# Side-chain replacements in a minibinder for a winged helix-turn-helix protein

A loop tyrosine, preceded by two glycines, marks the site studied here on a winged helix-turn-helix domain-containing protein from a Caulobacteraceae bacterium.

Target sequence: MNQTEHAATGAGLSQCDRILAALESKRGHWVAMPDLARIAGGYAVHSRIAELRTRGHRIESMQERRGRKVWSFYRLEAE

Starting 82-residue minibinder: SRFRGMSLDELERALDELDRMSYRERRELLQAISEQAEEEGLGMSFSSSDLDELVDGMSVEILRAFMRPMIRRIRAARRRRQ

Predicted structure:
């Protein structure tokens, strides 16, 4: 088993952990999808959020319309 | 898009020119890299809405820093298949 294949699989799980830490550091506050994408390093944020929800994390989603564009935000529920 | 079908070396050179690209070109470049990443099963699929949010939401420097690791991972995955 090569390290790149393990790293690619593990990198997806590691990105979940990094995204969770970012949401935790700002718990209760909205974090814009592109800010989480910077942490995700090329991985799709929505897939990482779905995995975190499967793990039991209470993550809220919100979309904000600004003209014809829609912006996505995520937040861990306040404690 | 003019980036579809480019080699990884060509895509990397395109990233060096990112600051000279229009919004549409940056979006097309990200999409092209994403498509090649998906050929390798790397979990980098983006909807049309995701592409717009990413390109609008990141400065050129950050967008380049986002896309360069994508290319590196594609290259690594392809080397592993040889």

All structures and effects on binding come from scored predictions of the complex, not from measurements. Each step is compared with the reference, the best design up to that point, and every replacement is in the binder.

## Gly43 to Val, Ala76 to Gly

What happens when loop Gly43 becomes Val and helix 4 Ala76 becomes Gly?

The pair ranks worse, and the reference stays. Gly43 makes a backbone hydrogen bond with target Ala44, while Ala76 has no steady contact. The variant cannot be placed reliably. Valine may restrict the loop, or glycine may loosen the helix.

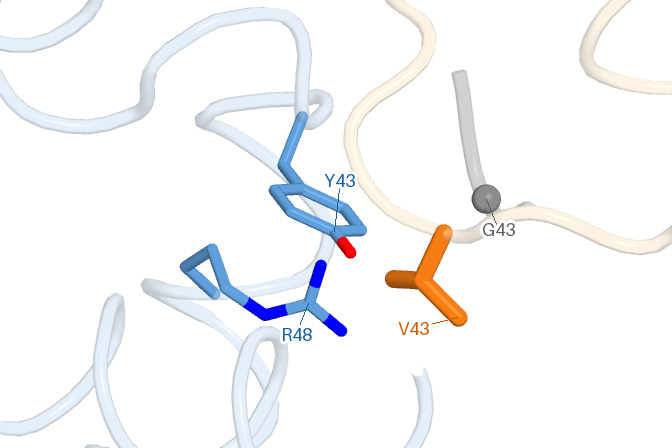
Gly43 to Val, overlaid on the earlier pose near target Tyr43 and Arg48, with the old residue gray, the new orange and the target blue. In every panel, a dashed line is a polar contact in that particular model; a bond that most other predictions lack is treated as absent in the text.

## Phe46 to Trp, Phe66 to Ile, Met70 to Phe

How does this reshuffling of hydrophobic side chains fare?

It is inferior by the score and is dropped. Loop Phe46 rests against target Ala44. On helix 4, Phe66 covers target Ala37, Gly41 and Gly42, and Met70 also meets that last glycine. The pose becomes uncertain, suggesting that shape matters alongside hydrophobicity.

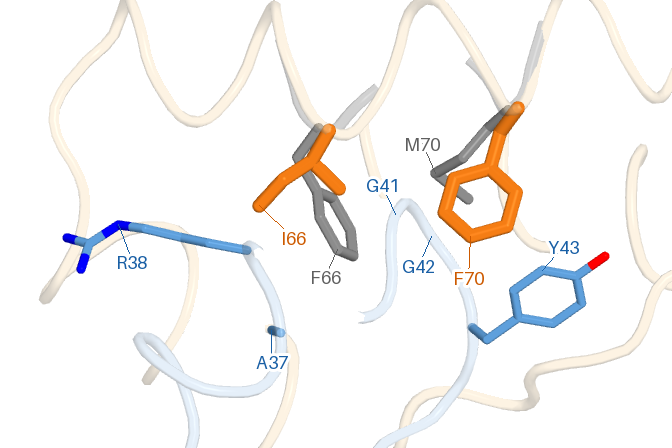
Phe66 to Ile and Met70 to Phe, overlaid on the earlier pose near target Ala37 and Gly42.

## Ser49 to Asn

What does a longer polar side chain do in helix 3?

Asn49 is expected to help and joins the reference. Serine has no lasting contact, whereas asparagine grazes target strand residues Val70 and Ser72, probably through its extra reach.

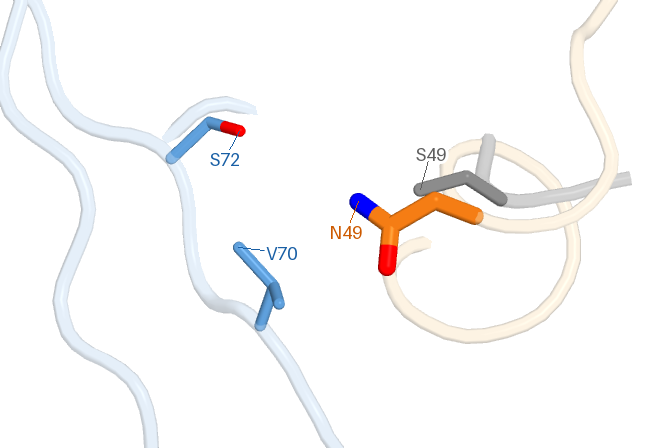
Ser49 to Asn beside target Val70 and Ser72.

## Met44 to Asp

How does the loop respond to an acid at position 44?

The design ranks far worse and is set aside. Met44 lies against target Gly42 and Tyr43, and with aspartate no dependable pose emerges. This reference may rely on that packing.

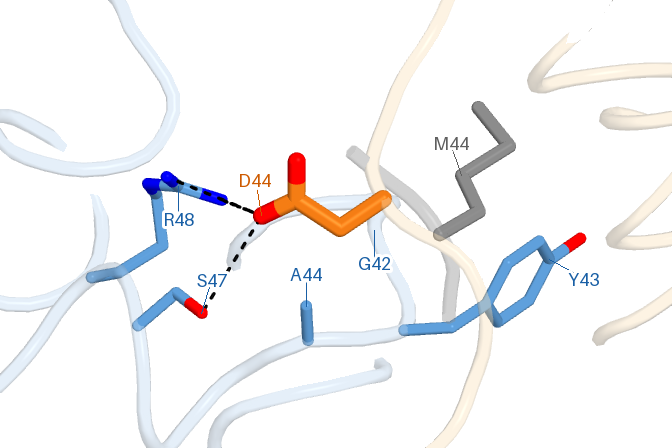
Met44 to Asp near target Gly42, Tyr43 and Arg48.

## Asn49 to Tyr, Phe66 to Tyr, Ala76 to Leu

What follows from enlarging these three helical residues?

The combination is expected to hurt and is discarded. In the reference, Asn49 brushes the target strand, Phe66 meets target Ala37, Arg38 and Gly42, and Ala76 lacks a steady partner. The variant's placement is unclear, and no single replacement can be blamed.

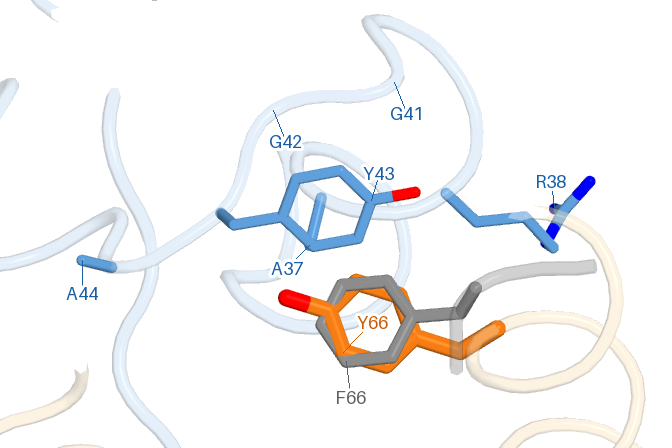
Phe66 to Tyr near target Ala37, Arg38 and Gly42.

## Phe46 to Val

What if this loop residue shrinks to valine?

Val46 is far inferior by the score, so phenylalanine stays. The ring contacts target Tyr43 and Ala44, and without it the binder has no settled position. Valine may be too short to fill that space.

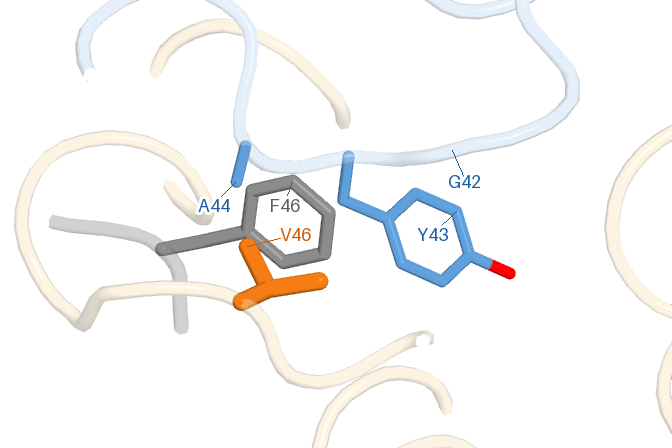
Phe46 to Val beside target Tyr43 and Ala44.

## Met44 to Ile, Met58 to Tyr

How do isoleucine and tyrosine compare with two loop methionines?

They rank far worse, and neither is kept. Met44 lies on target Gly42 and Tyr43, and Met58 on target Arg38. Methionine's flexibility may suit these surfaces, but there is no trustworthy new pose to check.

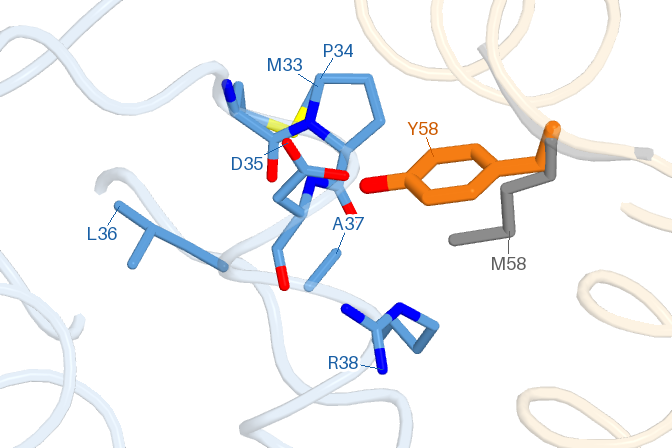
Met58 to Tyr, overlaid on the earlier pose near target Pro34 and Arg38.

## Leu42 to Tyr, Gly57 to His, Phe66 to Tyr

What do three polar aromatic side chains bring?

They are expected to hurt greatly, leaving the reference unchanged. Loop Leu42 only skims target Tyr43, and helix 3 Gly57 skims target Pro34 and Trp71. The variant docks unreliably, perhaps through crowding. Tyr66 again appears in a losing set, though never alone.

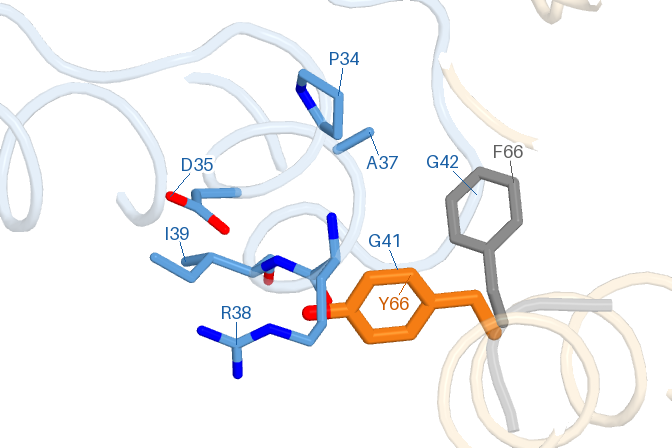
Phe66 to Tyr, overlaid on the earlier pose near target Ala37, Arg38 and Gly42.

## Ile62 to Asp

What comes of exchanging a hydrophobic residue for an acid in helix 4?

The variant is superior by the score and becomes the reference. Isoleucine simply leans on target Arg38. Aspartate keeps that contact and adds a salt bridge, the likely source of the gain. Binder Met58 also picks up target Ala37.

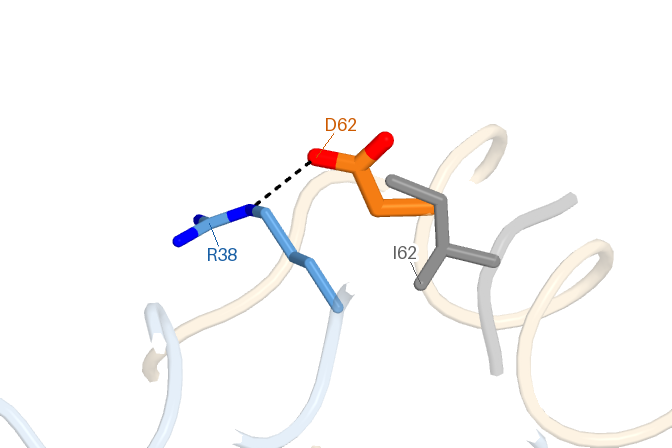
Ile62 to Asp beside target Arg38.

## Met44 to Gln, Glu53 to Asp

How do a polar loop residue and a shorter helix 3 acid perform together?

They rank far worse and are dropped. Glu53 nestles against target Met33, Trp71 and Ser72, hydrogen bonding to the serine's backbone and side chain. No reliable pose remains. Aspartate may fall short of those bonds, or glutamine may weaken the packing on target Gly42 and Tyr43.

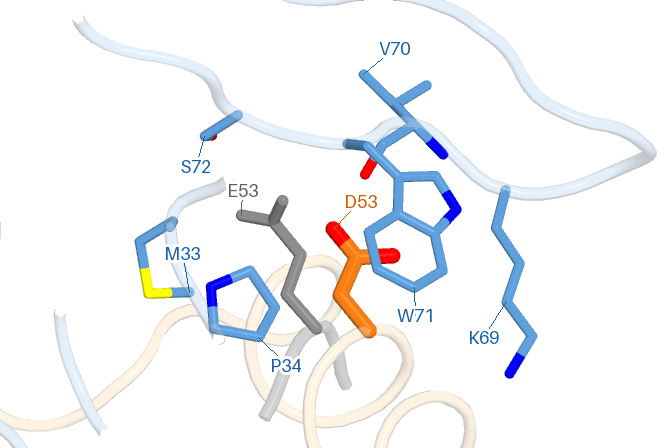
Glu53 to Asp near target Met33, Trp71 and Ser72.

## Asp62 to Tyr

What if an aromatic ring faces target Arg38 instead?

Tyrosine is far inferior by the score, and Asp62 remains. A neutral ring cannot form the salt bridge, and the pose turns doubtful. Since uncharged isoleucine was tolerated here, bulk may also contribute.

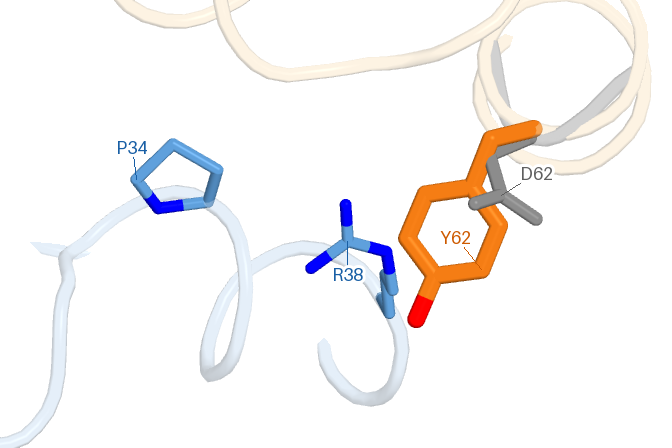
Asp62 to Tyr, overlaid on the earlier pose near target Pro34 and Arg38.

## Met44 to Tyr

How does tyrosine fare at loop position 44?

It ranks worse and is not retained. Tyr44 preserves the packing on target Gly42 and Tyr43 and adds a hydrogen bond to that glycine's backbone, while binder Phe66 gains target Gly41. These contacts do not explain the decline.

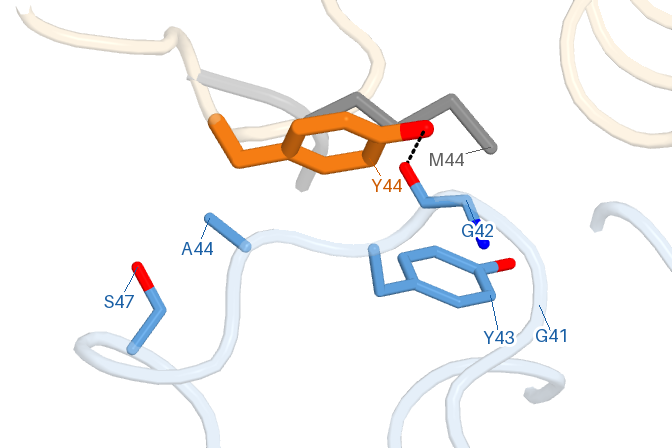
Met44 to Tyr beside target Gly42 and Tyr43.

## Met44 to Asp, with Asp62 present

What does aspartate at position 44 do in the current reference?

This time it is expected to help and is carried forward. Leaving methionine's partners, Asp44 settles against target Ala44 and Ser47, hydrogen bonds to the alanine's backbone and forms a salt bridge with target Arg48. Only Asp62 distinguishes this variant from the earlier attempt, so it may steady the binder enough for the loop to shift.

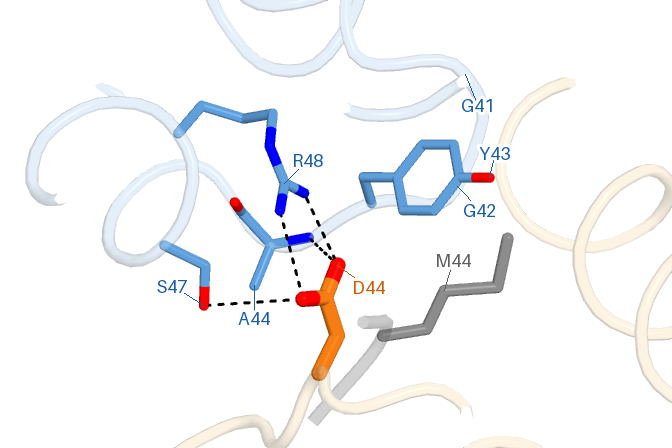
Met44 to Asp beside target Ala44, Ser47 and Arg48.

## Ser34 to Val, Phe46 to Ile

What is the effect of branched hydrophobic residues in helix 2 and the loop?

The pair ranks better and enters the reference. Val34 reaches target Tyr43, where serine had no steady contact. Ile46 keeps that tyrosine but releases target Ala44. Binder Gly43 and Asp44 gain backbone hydrogen bonds to the tyrosine, and Asp50 meets target Met33, while Asp44 loses target Ala44 and Arg48. Enclosing the ring plausibly outweighs those losses, though neither replacement is tested alone.

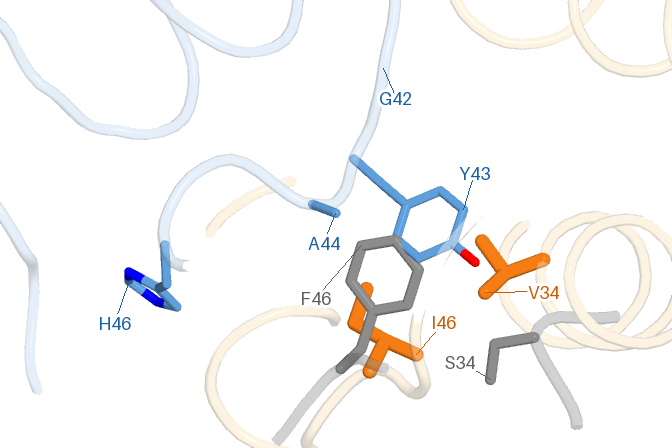
Phe46 to Ile and Ser34 to Val near target Tyr43 and Ala44.

## Glu38 to Asp, Asp50 to Glu, Phe66 to Met

What results when two acids change length and a ring becomes a flexible chain?

This design is superior by the score, and all three are kept. In helix 2, Asp38 gives up a faint contact with target Tyr43. In helix 3, Glu50 stays on target Met33 but loses a hydrogen bond to target His46. Met66 holds target Gly42 and Tyr43, leaving Ala37.

Elsewhere, binder Asp44 regains target Ala44 and Arg48, and Glu53 gains a hydrogen bond to target Ser72. The loop's hydrogen bonds to target Tyr43 and Ser47 disappear. With so many exchanges, the cause is unclear.

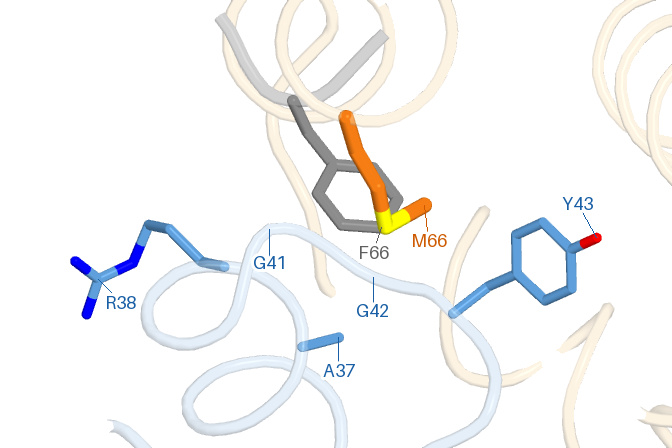
Phe66 to Met near target Ala37, Gly42 and Tyr43.

## Asp44 to Pro

What happens when proline takes the loop acid's place?

The design ranks about the same, and the reference keeps Asp44. Proline still touches target Ala44 but loses target Ser47 and the Arg48 salt bridge. The bridge may add little, or a stiffer loop may compensate.

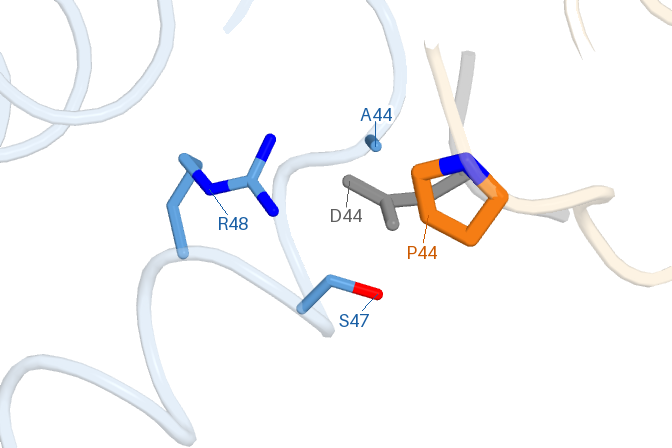
Asp44 to Pro beside target Ala44, Ser47 and Arg48.

## The final design and what the target favors

The best design combines Ser34 to Val, Glu38 to Asp, Met44 to Asp, Phe46 to Ile, Ser49 to Asn, Asp50 to Glu, Ile62 to Asp and Phe66 to Met. It ranks far better than the start, with a confidently predicted interface.

Final sequence: SRFRGMSLDELERALDELDRMSYRERRELLQAIVEQADEEGLGDSISSNELDELVDGMSVEDLRAMMRPMIRRIRAARRRRQ

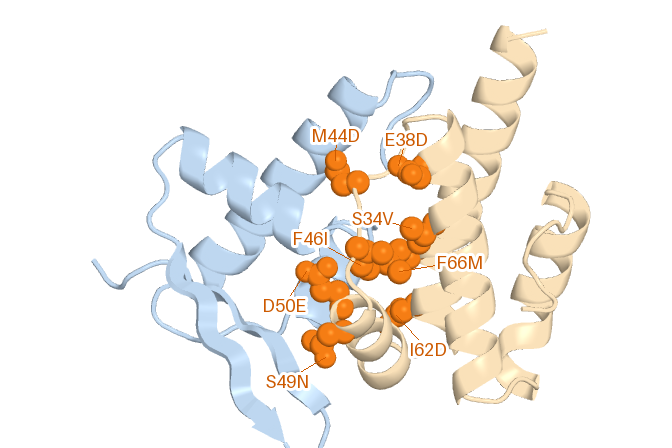
The final complex, with the target pale blue, the binder pale orange and side chains that differ from the start as orange spheres.

The predictions favor surrounding target Tyr43 with nonaromatic hydrophobic side chains, here binder Val34, Ile46, Leu54, Met66, Met67 and Met70. Along the target strand they favor polar partners from helix 3. Asn49 hydrogen bonds to the backbone of target Val70, Glu53 bonds to target Ser72, and Asp56 pairs with target Lys69. Binder Glu50, Glu53 and Leu54 cover target Met33.

Aspartate is preferred at binder position 62, joining Met58 against target Arg38, although the final model shows only packing there. At binder position 44, aspartate facing target Arg48 is favored once Asp62 is present, and proline does about as well.

The predictions disfavor valine at binder position 46 and tyrosine at 44 or 62. Replacing Gly43, shortening Glu53 and placing tyrosine at 66 also look risky, but that evidence comes only from combined replacements.